Interviewer: What surface does this nanobody cover on its target, a DUF433 domain-containing protein from Bacteroidota?

Designer: Mostly loops, with some adjoining helix, where charged and aromatic side chains lie beside exposed backbone. The structures and the effect of every mutation are inferred from computer predictions, and none is measured.

Interviewer: The target sequence is: MTNLSSYITINPEIRFGKPCIVGTRIAVSDILSWLASGMSHEDILESYPFLTNEHILAALAFAANREAMIKMIAA

The starting nanobody, numbered sequentially rather than by an antibody scheme, is: EVQLVESGGGVVQPGGSLRLSCAASGFTIRSYRLYWYRQAAGIERELIASIDFGGDTDYVDSVKGRFTISRDNSENTMYLQMNSLRAEDTGLYYCAADRGRYADEYDYWGQGTLVTVSS

A model of the two together, with the target as the first chain:
Amino acid sequence: MTNLSSYITINPEIRFGKPCIVGTRIAVSDILSWLASGMSHEDILESYPFLTNEHILAALAFAANREAMIKMIAA
Amino acid sequence: EVQLVESGGGVVQPGGSLRLSCAASGFTIRSYRLYWYRQAAGIERELIASIDFGGDTDYVDSVKGRFTISRDNSENTMYLQMNSLRAEDTGLYYCAADRGRYADEYDYWGQGTLVTVSS
Repeated sequence: MTNLSSYITINPEIRFGKPCIVGTRIAVSDILSWLASGMSHEDILESYPFLTNEHILAALAFAANREAMIKMIAA
Repeated sequence: EVQLVESGGGVVQPGGSLRLSCAASGFTIRSYRLYWYRQAAGIERELIASIDFGGDTDYVDSVKGRFTISRDNSENTMYLQMNSLRAEDTGLYYCAADRGRYADEYDYWGQGTLVTVSS
């Protein structure tokens, strides 16, 4: 799992507080939606060349951690 | 030349409606996230609504249920439908567009259209 604090930031003034790739307005949810729509990592990086594969992995890791936290809370 | 041009502002009574347009020229909006900001006198611009290229929308709480952002890629235009207008909605309304490269900068800004809600 990548270190979430190095790639993801939450700022209430950016994207209404959605978690974003640091320094950008690209939300974790944007990356998840692109992947879910069938875009490959290469397709995403070609369309958004300021992103890196580490950013895509960080978005996935953030989502995976969020899912794990939900189960822990509900238990 | 690349431009975003807002229109549709005017004077309206409380409870009234206005529809703002943001027409793009010099680029196609298809791959851009689009935003509406407003600026009341003496206050910083406030992000009030956004719409991504897939049509997913977000709003600030104070306009939820009253304002609807939409986009028409074939007309290269974004819209803001404003219903149930209140005096505190008075201000300059700006559109903006970006591909998300910078957190603190947008690729393009409009010049603003004035909305006045007067009792």

Each trial modifies the best design so far, which we call the template. What does Y59K do?

Designer: It leaves the ranking about the same. Binder Tyr59, in CDR2, only grazes target Phe16, and lysine does likewise, so little seems to depend on this contact. The starting design remains the template.

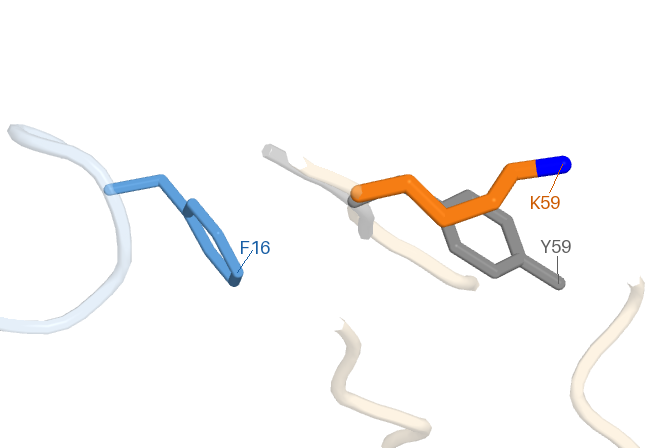
Y59K is shown near target Phe16, with the old side chain gray, the new one orange and the target blue. In every panel, a dashed line is a polar contact in that particular model; the discussion ignores those that don't recur across predictions.

Interviewer: How about R33Y/R101Y?

Designer: The pair ranks about level with the template and is not kept. In CDR1, binder Arg33 forms a salt bridge with target Asp30 but also lies against the like-charged target Arg15. In CDR3, binder Arg101 rests on target Phe50. Neither tyrosine is placed reliably, so both changes could be neutral, or their effects could cancel.

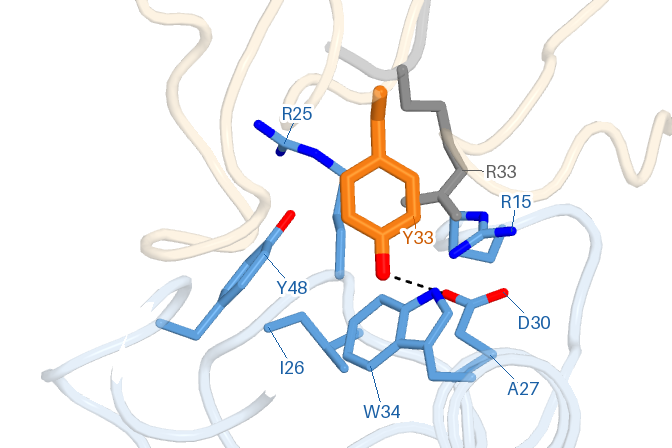
R33Y is shown among target residues including Arg15, Arg25 and Asp30.

Interviewer: And Y59F/R101I?

Designer: That variant ranks lower. It removes a hydroxyl from the binder near target Phe16 and puts a short, branched side chain where arginine reached target Phe50. Losing that reach may matter, but the new contacts are uncertain and neither mutation is isolated.

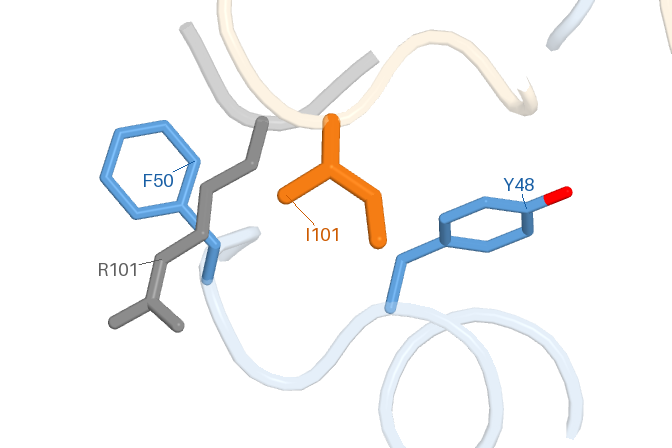
R101I is shown with target Tyr48 and Phe50.

Interviewer: What happens with G100Q/A103W, both in CDR3?

Designer: The result is a poorer predicted binder. In the template, binder Gly100 makes a backbone-to-backbone hydrogen bond with target Arg25. Binder Ala103 makes one with target Gly23, fits against Gly23 and Thr24, and also hydrogen-bonds through its backbone to Arg25. Such a close approach probably leaves little room for large side chains, though the variant's own arrangement is unresolved.

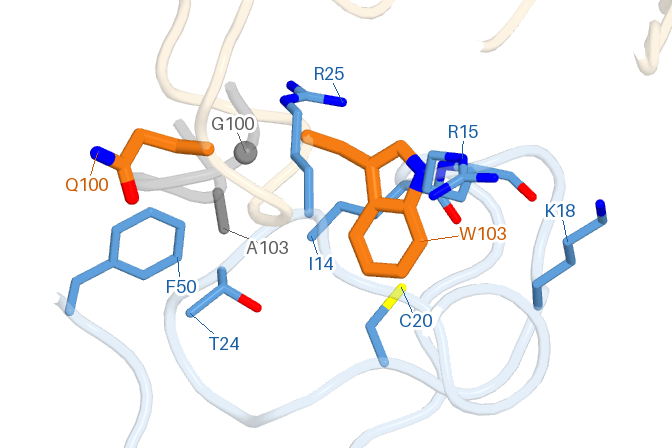
G100Q/A103W is laid onto the template's pose, near target residues including Arg15, Thr24 and Arg25.

Interviewer: Where does R33K land?

Designer: Below the template. Lysine keeps the positive charge but lacks the flat guanidinium group of the arginine that sits by target Arg15 and Asp30. It might retain the repulsion from Arg15 while fitting less well, although there is no dependable geometry to confirm that.

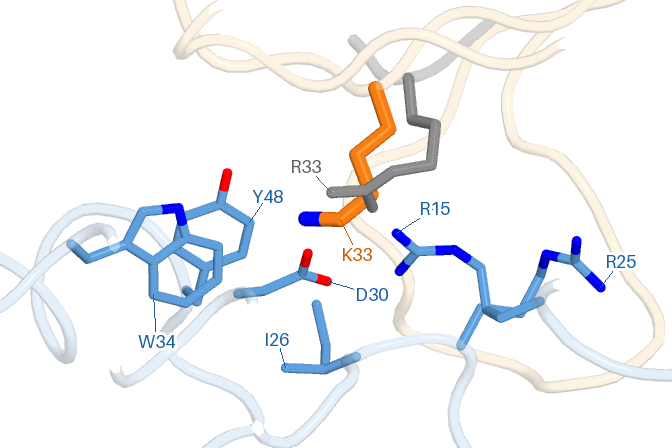
R33K is shown with target residues including Arg15, Asp30 and Trp34.

Interviewer: What about Y106E, in CDR3?

Designer: It ranks lower. Binder Tyr106 both lies against target Arg25 and hydrogen-bonds to it. Glutamate could in principle pair with an arginine, but no such pairing is modelled with confidence. I infer that the broad aromatic ring offers something a negative charge cannot replace.

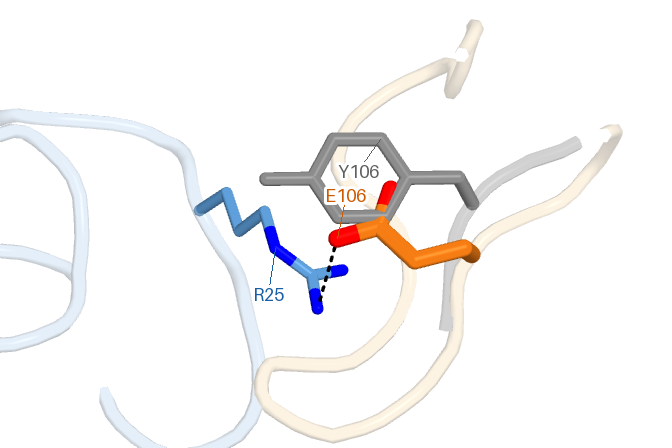
Y106E is shown beside target Arg25.

Interviewer: What does G100Q do alone?

Designer: It makes a poorer predicted binder, even with binder Ala103 intact. Glycine can adopt backbone angles that other residues find costly, and it takes up minimal space. Either property could support its hydrogen bond to the backbone of target Arg25. Where glutamine would sit is unclear.

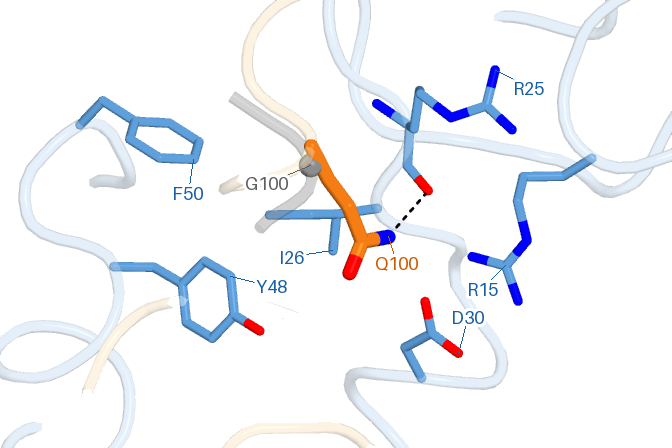
G100Q is shown with target residues including Arg25, Ile26 and Phe50.

Interviewer: How does E105D compare?

Designer: There is no real change in rank, so the template stays. Binder Glu105, in CDR3, only brushes target Arg25, and the shorter aspartate has no consistent contact with the target. That glancing interaction appears to contribute little.

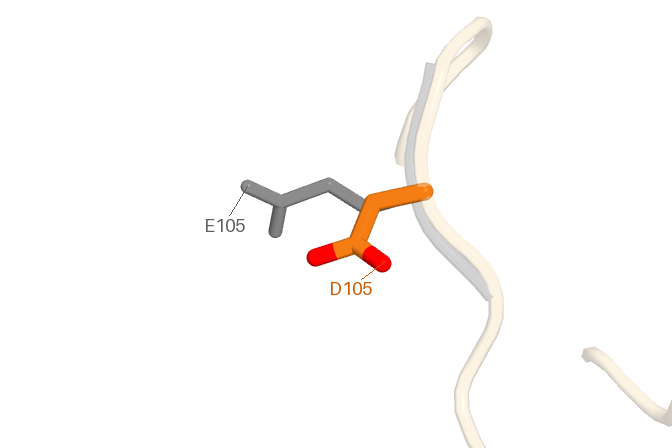
E105D is shown with no target residue close enough to be drawn.

Interviewer: And Y106D?

Designer: This ranks below the template. Aspartate gives up the ring and hydroxyl that meet target Arg25, and its own position is uncertain. With both acidic replacements ranking lower, opposite charge alone seems insufficient at binder position 106.

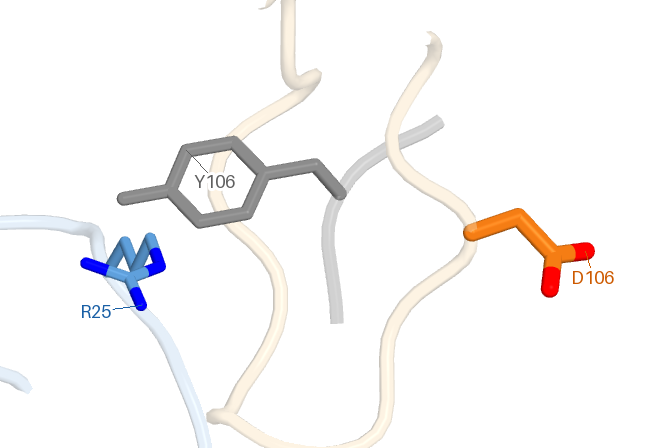
Y106D is laid onto the template's pose beside target Arg25.

Interviewer: What comes of R101W?

Designer: A poorer predicted binder. Binder Arg101 lies against target Phe50, and although tryptophan can stack with phenylalanine, the prediction does not settle on an arrangement. Its large, rigid ring system may be harder to accommodate than flexible arginine. That need not apply to every aromatic, since the pair containing R101Y holds its rank.

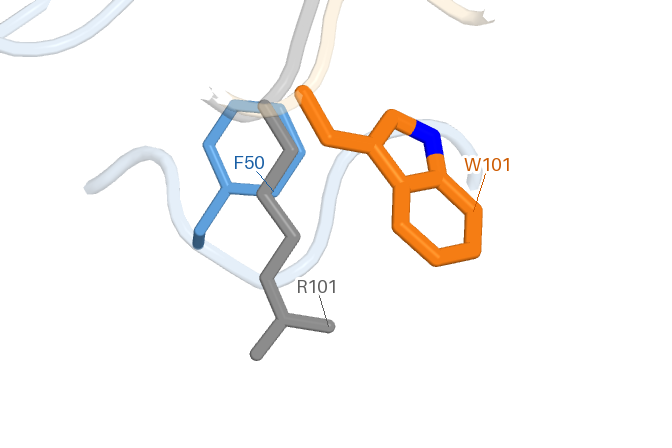
R101W is shown next to target Phe50.

Interviewer: How does F53V/R101V fare?

Designer: It ranks lower. Binder Phe53, in CDR2, meets target Trp34 on a helix, while binder Arg101 meets target Phe50. Valine is hydrophobic but may be too short to reach either ring. The valines cannot be located reliably, and the loss cannot be assigned to one of them.

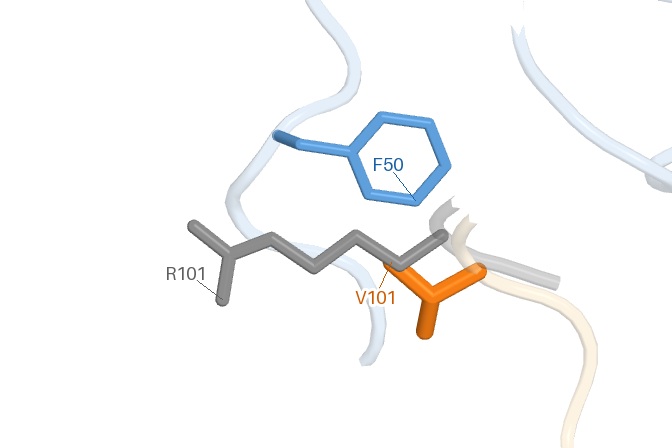
R101V is shown next to target Phe50.

Interviewer: What about R99L, in CDR3?

Designer: It ranks higher and becomes the template. Binder Arg99 hydrogen-bonds to the backbone of target Ser47, whereas leucine nestles against target Tyr48 and Phe50. Binder Ser31, in CDR1, also gains a backbone hydrogen bond to target Tyr48. The likely lesson is that this aromatic patch is better served by a nonpolar side chain covering it than by a charged one bonding nearby.

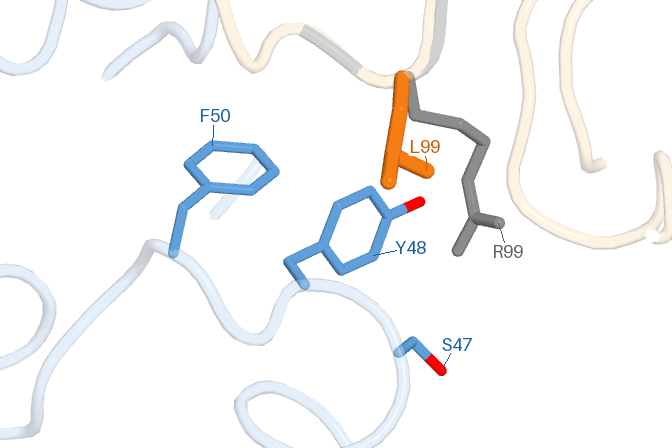
R99L is shown with target Ser47, Tyr48 and Phe50.

Interviewer: On that template, what does Y102R do?

Designer: The ranking hardly moves, and the mutation is not carried forward. Binder Tyr102, in CDR3, only skims target Gly23, Thr24 and Arg25, as does the arginine. Tolerance of such different chemistry suggests that this side chain is peripheral.

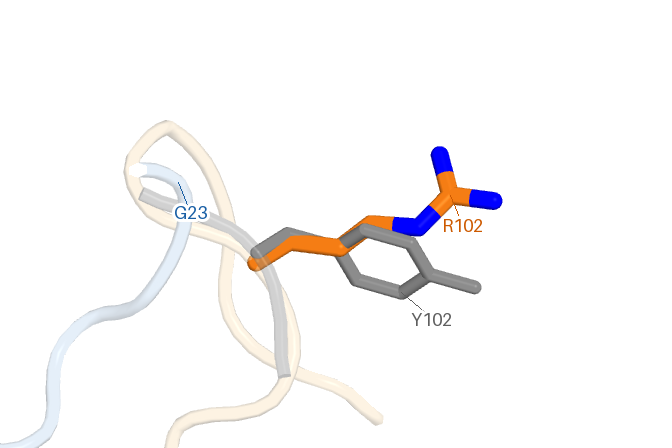
Y102R is shown near target Gly23.

Interviewer: And G100Y/Y102N?

Designer: That pair ranks far lower, with neither new residue placed convincingly. Binder position 102 has only light contacts to lose, whereas Gly100 bonds to the backbone of target Arg25. Given the G100Q result, I suspect the bulky tyrosine disrupts that close approach, but the asparagine could contribute too.

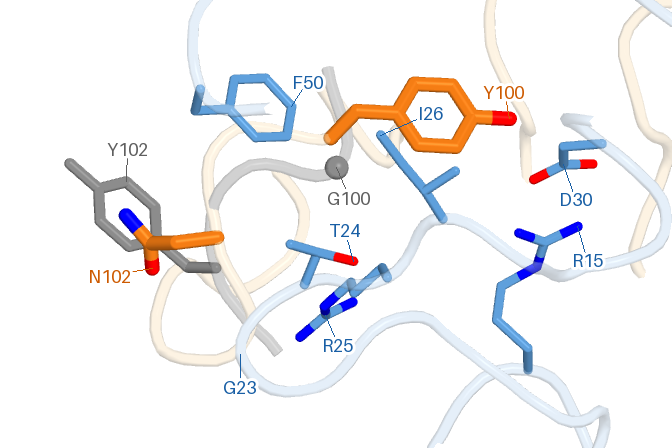
G100Y/Y102N is shown with target residues including Gly23, Thr24 and Arg25.

Interviewer: What happens with R33L/F53M?

Designer: It gives a far better predicted binder, and both mutations join R99L in the template. At binder position 33, leucine gives up the salt bridge to target Asp30, but it removes a positive charge beside target Arg15 and sits against both Arg15 and Arg25. Binder Met53 keeps the contact with target Trp34 and also reaches Tyr48. Binder Tyr35 gains a hydrogen bond to target Arg25 as well.

Arginines have hydrocarbon stems that a leucine can lean on without repulsion, and flexible methionine can bend to fit aromatic rings. Both are plausible contributions, but neither mutation is tested alone, so the credit belongs to the pair.

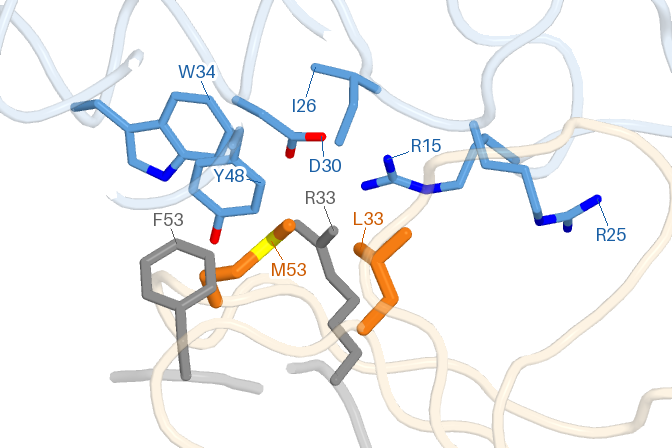
R33L/F53M is shown with target residues including Arg15, Arg25, Trp34 and Tyr48.

Interviewer: How does G100P/A103P compare?

Designer: It ranks far below the template. Binder Gly100 and Ala103 use their backbones to hydrogen-bond with the target loop running from Gly23 to Arg25. Proline has no amide hydrogen to donate and restricts backbone shape, so either substitution could upset that pairing. This remains an inference, because the variant has no trustworthy modelled arrangement.

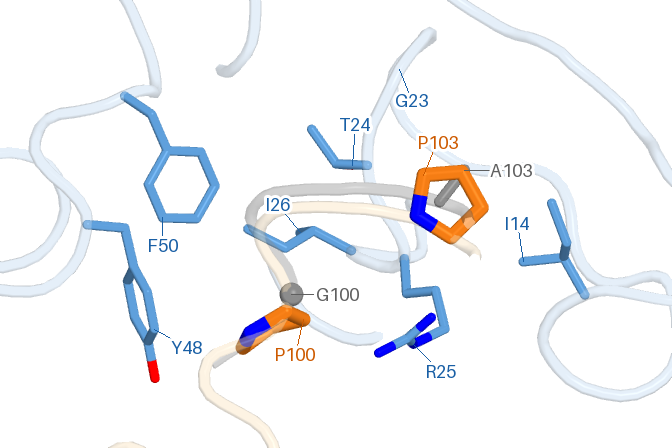
G100P/A103P is shown with target residues including Gly23, Thr24 and Arg25.

Interviewer: Which design ranks highest overall?

Designer: The one carrying R33L/F53M/R99L. It ranks far above the start, and its interface is predicted with moderate confidence. Its sequence is: EVQLVESGGGVVQPGGSLRLSCAASGFTIRSYLLYWYRQAAGIERELIASIDMGGDTDYVDSVKGRFTISRDNSENTMYLQMNSLRAEDTGLYYCAADLGRYADEYDYWGQGTLVTVSS

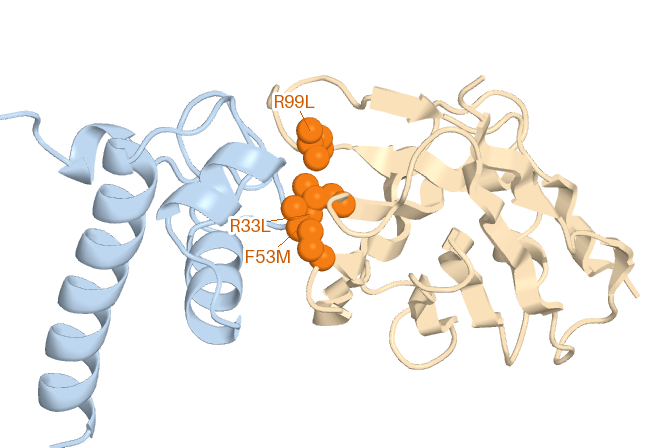
The whole final complex is shown with the target pale blue, the binder pale orange and the side chains that differ from the start as orange spheres.

Interviewer: So what does this target want from a binder?

Designer: The predictions favor nonpolar side chains at binder positions 33, 53 and 99. Leu99 covers target Tyr48 and Phe50. Leu33, against target Arg15 and Arg25, is favored together with Met53, against target Trp34 and Tyr48.

They also favor a close fit around target Arg25. The binder's small Gly100 and Ala103 pair with that loop through their backbones, its Tyr106 supplies a ring and a hydrogen bond, its Tyr35 a hydrogen bond, and its Asp98 a salt bridge. Binder Arg101 stays on target Phe50. Elsewhere, binder Leu47, Asp58 and Val60 gather around target Phe16, with Asp58 also pairing with target Lys18. No trial tests those residues, or Tyr35 and Asp98.

Binder positions 59, 102 and 105 tolerate the single mutations tried. What the predictions disfavor is an acid at 106, lysine at 33, tryptophan at 101 and, judging from paired mutations, short branched residues at 101. They also argue against replacing Gly100 and, less certainly, against bulk or proline at 103.